The target is a DUF1499 domain-containing protein from a Caldilineaceae bacterium.

Target sequence: MNSLAPCPDSPNCVSSQANPKDETHYMPPMAFEGSTADAKAKLLRIVNELPRTTVVEDRADYLHVEFRSLIFRFVDDVEFSIDEANHVVHFRSAARSGYSDLGVNRKRMQTIHEKFTGGMPNLV

Starting nanobody, numbered sequentially along the chain: QVQLVESGGGLVQAGGSLRLSCAASGSISSITAKGWYRQAPGKQRELVAVIISPDNTKYADSVEGRSTISSDNAKNTVYLQLSSLKPEDTAVYYCNAENLLPLTRDDDKGYWGQGTQVTVSS

Computed backbone of the complex, before any changes:
Amino acid sequence: MNSLAPCPDSPNCVSSQANPKDETHYMPPMAFEGSTADAKAKLLRIVNELPRTTVVEDRADYLHVEFRSLIFRFVDDVEFSIDEANHVVHFRSAARSGYSDLGVNRKRMQTIHEKFTGGMPNLV
Amino acid sequence: QVQLVESGGGLVQAGGSLRLSCAASGSISSITAKGWYRQAPGKQRELVAVIISPDNTKYADSVEGRSTISSDNAKNTVYLQLSSLKPEDTAVYYCNAENLLPLTRDDDKGYWGQGTQVTVSS
């Protein structure tokens, strides 16, 4: 159980551990069935299919993935913390710098969430 | 599929100013980051400035305080205002664009303009 860092004030961060009333930063965690190992293996498959990814840390219940832009060298960090007790994957997706990302981090997590749950989650 | 066309370059005296423009056309709906690189003769290209939104810009140290990047989304145009120009700013300036959220390899592209020459005389 890794506690993910809180989001800064800037809107270029989403977290499943943010206050649910914080509409700027909150997104619900991803539910899973099966083991922590099954959930992590699924996350790795999803990440491996997306462009521009590098896994920079891989532990039994934790993943840290960098998404690097092609021209302007932006880096977004996506971290996953798998909570087997509650059967959810917590996450944080954030740009390292800047302010507004025009929703890039939220849209990324929407895409990952859809792939992780098989395409039919209620994310609201 | 995205075309970038620069304008506004030219010859200017040291201490002067120029405004570079870059018009984007084509399949631009997914473009989220726009900016400028420059390349002086015999040197590697370097980032000058990039904009994602009015609240999210970044500048190279060499032009910070002397440059402003902005975007007019209605015209699909990005601008670079350069002031207090120095001979060291002499370079070809390239407009650039990319999608920061590619979902497939077809979307995983960056775009470069043909470049516009800026020459700063002493």
């Amino acid at each position: 159980m890794n506690s993910l860092a809180p989001c800064p004030d800037s809107p270029n961060c989403v977290s499943s551990q943010a206050n649910p009333k914080d509409e700027t930063h909150y997104m619900p965690p991803m539910a899973f069935e099966g083991s922590t190992a099954d959930a992590k293996a699924k996350l790795l498959r999803i990440v491996n299919e997306l462009p521009r990814t590098t896994v920079v840390e891989d532990r039994a219940d934790y993943l840290h993935v960098e998404f690097r832009s092609l021209i302007f060298r932006f880096v977004d960090d996506v971290e996953f913390s798998i909570d087997e007790a509650n059967h959810v994957v917590h996450f944080r997706s954030a740009a390292r710098s800047g302010y507004s990302d025009l929703g890039v981090n939220r849209k990324r997590m929407q895409t990952i969430h859809e792939k992780f749950t098989g395409g039919m989650p209620n994310l609201v | 599929q995205v075309q970038l066309v620069e304008s506004g370059g030219g010859l200017v005296q040291a201490g002067g100013s120029l405004r570079l423009s870059c018009a984007a056309s084509g399949s631009i709906s997914s473009i989220t980051a726009k900016g400028w690189y420059r390349q002086a003769p015999g040197k590697q290209r370097e980032l000058v400035a990039v904009i994602i939104s009015p609240d999210n810009t970044k500048y190279a140290d060499s032009v910070e305080g002397r440059s402003t990047i902005s975007s007019d989304n209605a015209k699909n145009t990005v601008y670079l205002q350069l002031s207090s120009l120095k001979p060291e700013d002499t370079a070809v300036y390239y407009c650039n664009a990319e999608n920061l959220l590619p979902l497939t390899r077809d979307d995983d592209k960056g775009y470069w303009g043909q470049g516009t020459q800026v020459t700063v005389s002493s």

Nothing here is measured in a lab: every structure and every effect on binding is a computed prediction.

## P102A

Is the binder swap P102A predicted to be deleterious to binding?

No, it is advantageous in the prediction. In CDR3, proline rests against target P51 and R52, which alanine only grazes. Binder D108 gains contact with target L70, but binder E98 loses its salt bridge to target R52, so the contacts do not clearly explain the gain. This variant becomes the template, the best design so far and the base for further swaps.

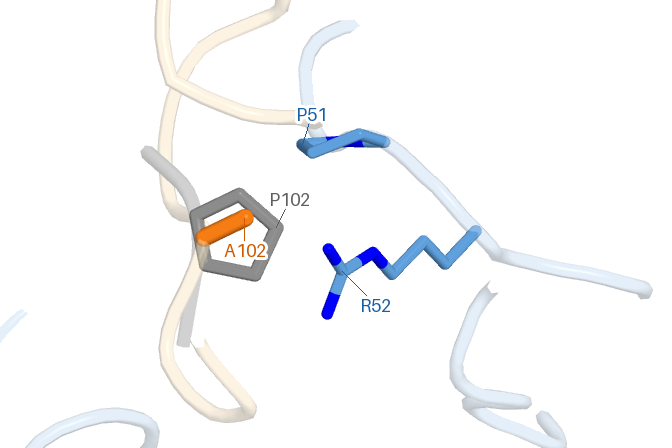
P102A beside target P51 and R52, with the old side chain gray, the new one orange and target residues blue. Each close-up shows one of several predicted models, with close polar atoms joined by dashes; the text follows the consensus of the predictions, so the two can differ.

## L103G/Y111F

Relative to the template, would L103G/Y111F be expected to raise or lower binding?

Lower it, most likely. Glycine gives up the leucine's contact with target T111 and may loosen CDR3, where N99 loses its backbone hydrogen bond to target R52. Either ring at binder position 111 only skims target I71. The template stands.

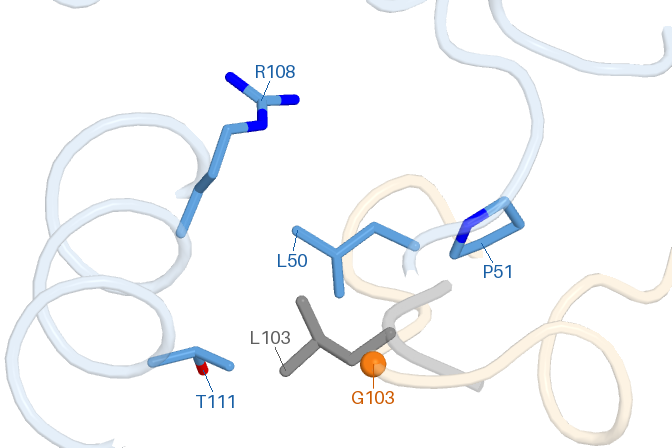
L103G among target L50, P51, R108 and T111.

## I52V/N96F/N99E

Would I52V/N96F/N99E bind any differently from the template?

Yes, far more weakly in the prediction, with no reliable placement on the target. In the template, I52 touches target F74 and L102, N96 meets target I71 and F72, and the N99 backbone bonds to target R52. Phenylalanine may crowd position 96, but no swap is isolated. All are dropped.

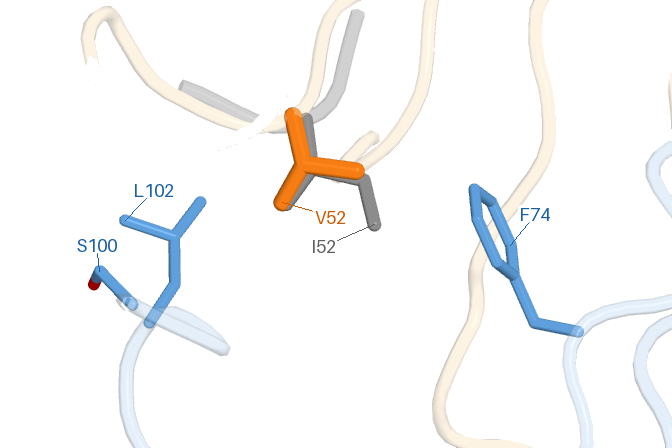
I52V near target F74, S100 and L102.

## K34M/A102G/R105D

Is K34M/A102G/R105D deleterious to predicted binding?

Yes, severely, so the template stays. Binder R105 hydrogen-bonds to the backbone of target N48 and leans on target P51; aspartate loses the bond and most of that contact. Glycine may also make CDR3 too flexible. Binder position 34 hardly reaches target F72 either way.

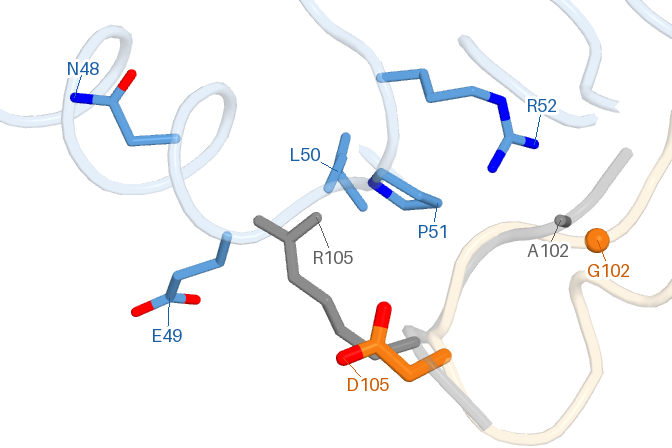
R105D and A102G beside target N48 through R52.

## N56T/E98I/D108L

Should N56T/E98I/D108L raise or lower modelled binding?

Lower it greatly, leaving no dependable pose. Binder E98 hydrogen-bonds to target S69 and the backbone of target L70, I71 and F72, while binder D108 forms a salt bridge with target R52. Hydrocarbon side chains can do neither, a plausible cause. The bond from binder N56 to the target S100 backbone is also at stake. Nothing carries forward.

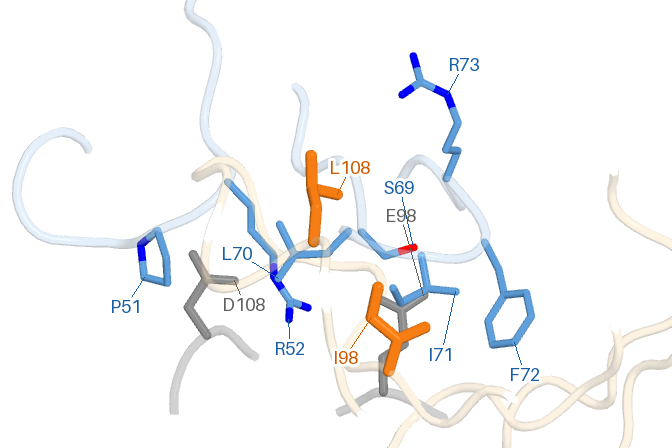
E98I and D108L laid onto the template's pose, near target R52 and S69 through R73.

## L100G/L101I/D108E

Would L100G/L101I/D108E change how the nanobody is predicted to bind?

Yes, it is expected to bind far more weakly, and its position becomes uncertain. The retained template sets L100 against target F74, L101 against target helix residues V104, K107 and R108, and D108 against target R52. Removing one side chain and reshaping two may spoil this fit despite the conserved charge.

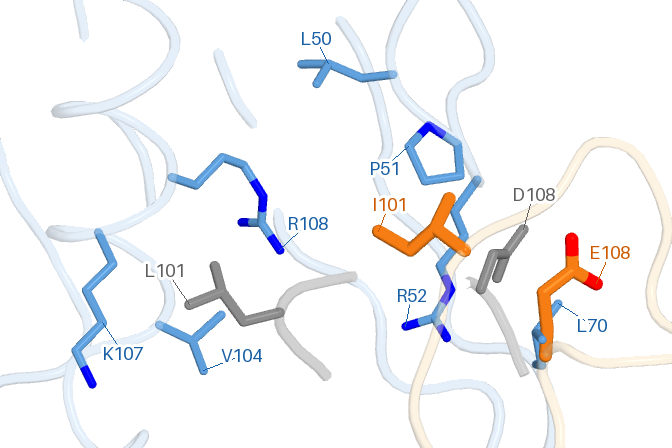
L101I and D108E laid onto the template's pose, near target R52, V104, K107 and R108.

## T32I/K109I

Is T32I/K109I expected to harm binding?

Yes, badly: no convincing complex is predicted, and the pair is discarded. Binder T32 has no steady target contact, and binder K109 only brushes target R52 and L70, so the contacts do not explain the loss.

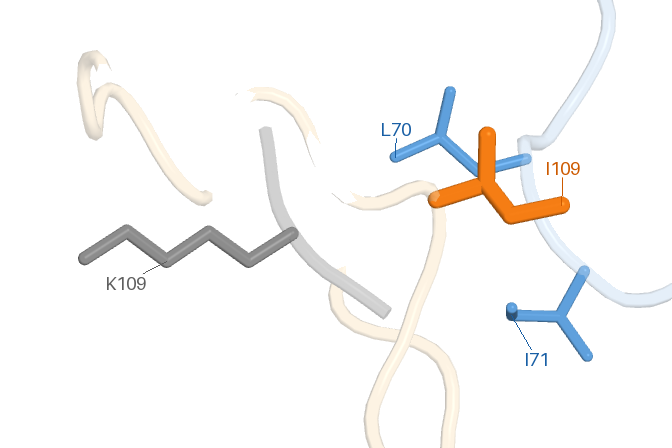
K109I laid onto the template's pose, beside target L70 and I71.

## I31F/K34M

Against the template, would I31F/K34M raise or lower predicted binding?

Raise it, most likely. In CDR1, I31 has no lasting partner, whereas phenylalanine reaches target L102, V104 and K107. Binder M34, like the lysine, only grazes target F72. The ring covering more nonpolar surface is a plausible reason, though the swaps are not separated. Both join the template.

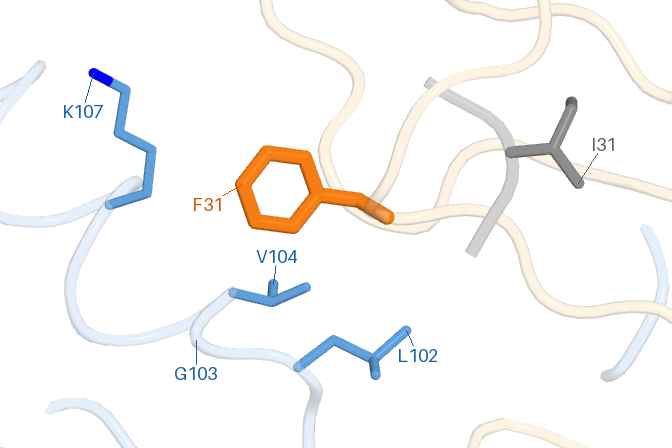
I31F near target L102, G103, V104 and K107, with the old binder laid onto the new pose.

## V50F/E98I

Would V50F/E98I bind any differently from the updated template?

Yes, far more weakly by prediction, with no trustworthy pose. Isoleucine again removes binder E98's hydrogen bonds to the target's S69–F72 loop. Phenylalanine may also be too large where binder V50 fits against target F72 and F74. Neither swap is kept.

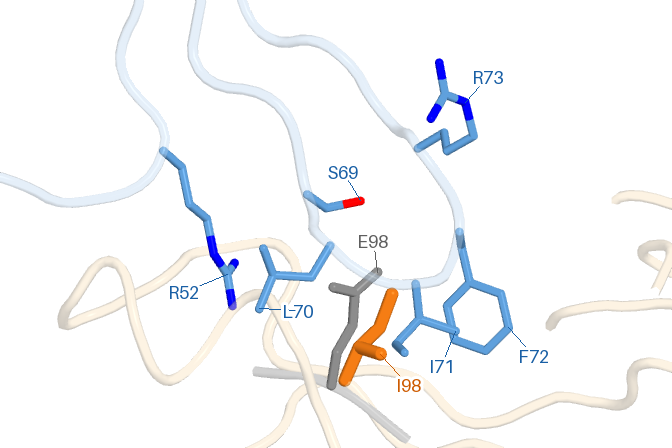
E98I laid onto the template's pose, near target R52 and S69 through R73.

## S30V/I52L/G110A

Is S30V/I52L/G110A deleterious to modelled binding?

No, it is advantageous, and all three swaps enter the template. Binder A110 puts a methyl group against target L70 and I71, which glycine scarcely reaches. In CDR2, L52 trades target F74 for D101, and binder D55 gains a backbone hydrogen bond with target Y99. Binder position 30 stays peripheral. Closer packing may outweigh binder E98's lost hydrogen bonds to target S69 and F72.

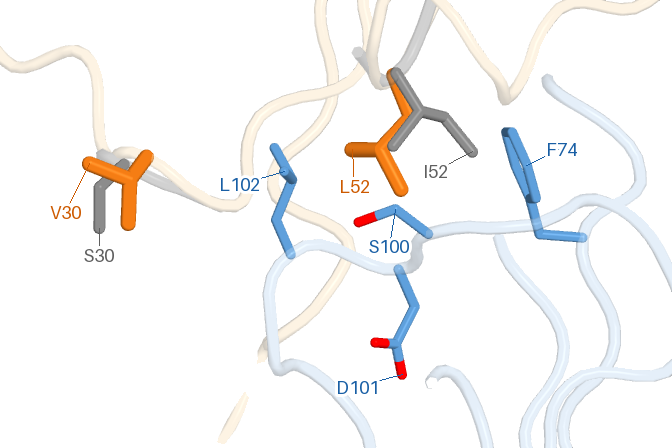
I52L and S30V with target F74, S100, D101 and L102.

## A33G/L52N/E98Y

Would A33G/L52N/E98Y be expected to strengthen or weaken binding?

Weaken it sharply, with no reliable docking, so the template holds. Glycine removes the methyl that meets target F72, and asparagine puts a polar group beside target L102. Tyrosine cannot reproduce binder E98's salt bridge with target R52. Any of these could contribute.

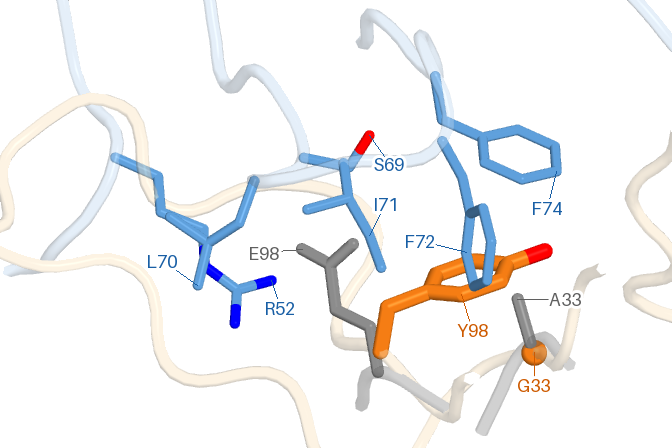
E98Y and A33G laid onto the template's pose, near target R52, S69 through F72, and F74.

## A102D/A110Y

Would A102D/A110Y make any difference to binding?

Yes, predicted binding is weaker. Binder D102 contacts target F67 and gains a salt bridge with target R108, but binder E98 loses its own with target R52, perhaps a poor trade. Binder Y110 meets target L70 and I71, as alanine already does. The variant is set aside.

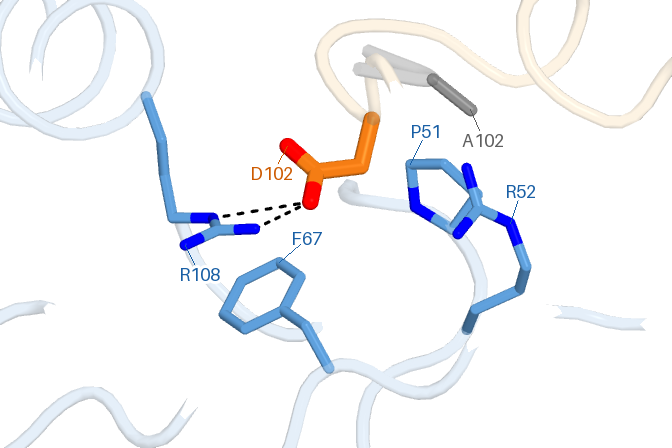
A102D among target P51, R52, F67 and R108.

## F31I/A102G/K109L

Is F31I/A102G/K109L predicted to be deleterious?

Yes, strongly, and the template is unchanged. Returning to isoleucine forfeits the ring's contacts with target L102, G103, V104 and K107. Binder G102 gains a backbone hydrogen bond to target R52, and binder L109 settles against target P51 and L70, but these apparently do not compensate.

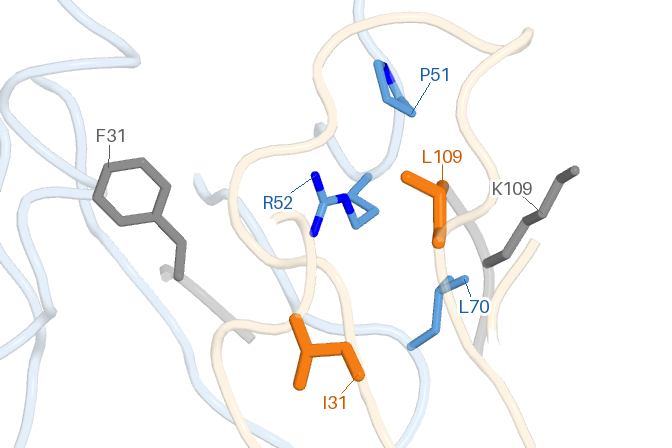
F31I and K109L with target P51, R52 and L70, the old binder laid onto the new pose.

## K109L

Would K109L alone raise or lower predicted binding?

Neither; it likely leaves binding about unchanged, and lysine stays. Both side chains only skim target R52 and L70. This suggests that the preceding loss involves F31I, A102G or both.

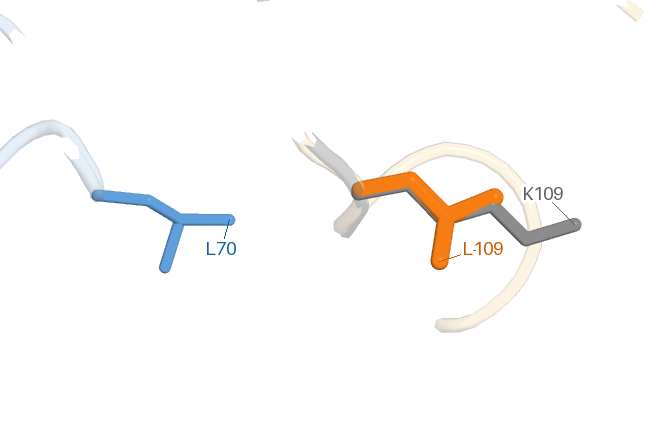
K109L beside target L70.

## G35R/S53Y/K58N

Would G35R/S53Y/K58N bind differently from the template?

Yes, far more weakly in the prediction, without a credible pose. Binder K58 hydrogen-bonds to the target R73 backbone and lies against target F74, a reach asparagine may lack. The other swaps add bulk near target F72 and L102, possibly more than fits. None is adopted.

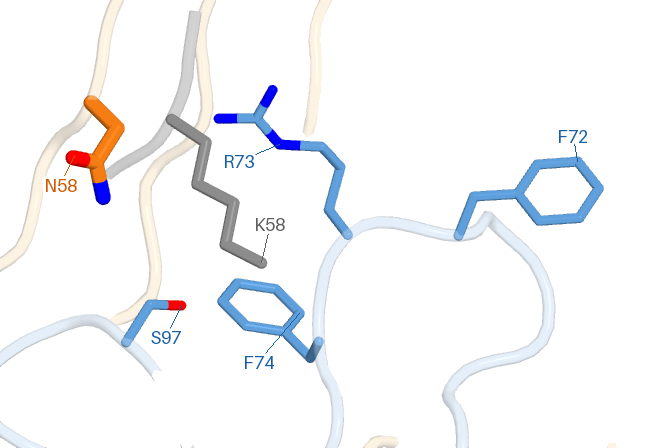
K58N near target F72, R73, F74 and S97.

## G35A

Is G35A deleterious to computed binding?

Yes, greatly, so glycine stays. Alanine gains contact with target F72, but binder framework residue L47 loses target F72 and R73, and binder L52 loses target D101. Glycine probably leaves room for the target's ring, so even one methyl group disturbs its seating.

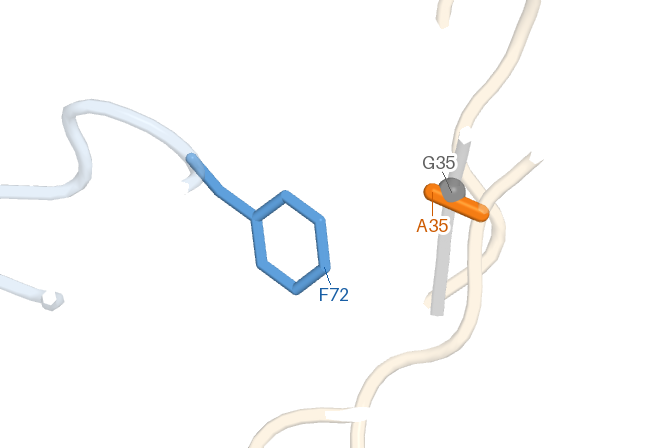
G35A beside target F72.

## N56Y/L103I

Is N56Y/L103I expected to raise or lower binding?

Neither, so the template remains. Binder Y56 exchanges a hydrogen bond to the target S100 backbone for packing against target F74 and S100, perhaps an even trade. Binder I103 touches target T111, as leucine does.

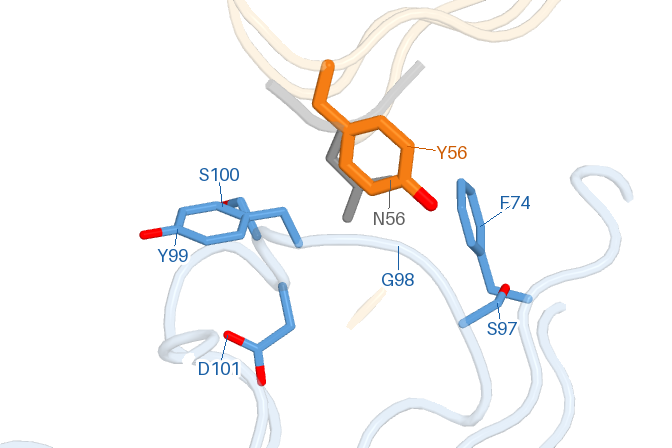
N56Y near target F74 and S97 through D101.

## D107E

Would D107E leave the nanobody binding any differently?

No, essentially no differently in the prediction, and it is not retained. Binder E107 keeps the negative charge and gains a backbone hydrogen bond to target R52, while binder F31 loses touch with target L102. These shifts may cancel.

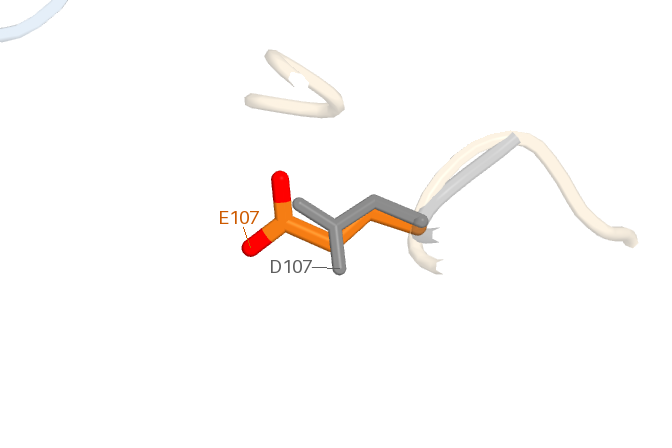
D107E, with no target residue close enough to be drawn.

## What does this target want from a binder?

The best design carries S30V/I31F/K34M/I52L/P102A/G110A. It is predicted to bind far better than the start, with a confidently modelled interface.

Its sequence: QVQLVESGGGLVQAGGSLRLSCAASGSISVFTAMGWYRQAPGKQRELVAVILSPDNTKYADSVEGRSTISSDNAKNTVYLQLSSLKPEDTAVYYCNAENLLALTRDDDKAYWGQGTQVTVSS

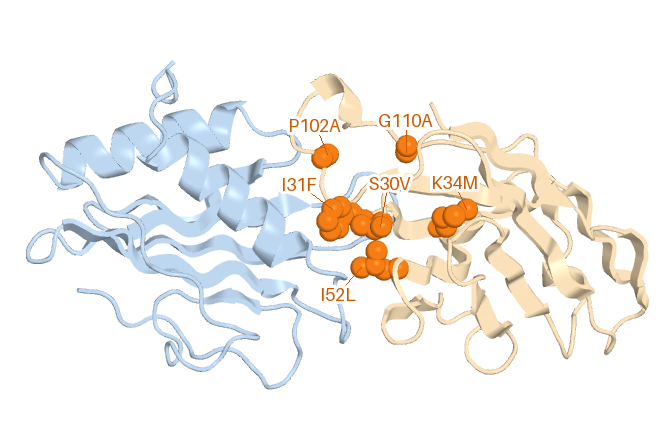
The whole final complex, with the target pale blue, the binder pale orange and side chains that differ from the start as orange spheres.

The predictions favor a snug, largely nonpolar seat for target I71, F72 and F74, built from binder A33, Y37, L47, V50, N96 and L100, with G35 leaving room. They also favor keeping the polar contacts around it: acidic binder E98 and D108 pair with target R52, while binder E98 and K58 hydrogen-bond to the target loop's backbone.

Farther out, the favored binder has aromatic F31 and aliphatic L101 and L103 along the target's V104–T111 helix, L52 against target L102, and small alanines at its own positions 102 and 110.

The predictions argue against adding bulk at binder position 35, replacing E98 with a hydrophobic or aromatic residue, and putting glycine at CDR3 positions 100, 102 or 103. Among the gains and losses, only P102A and G35A are isolated, so the other preferences are inferred from contacts and combined swaps.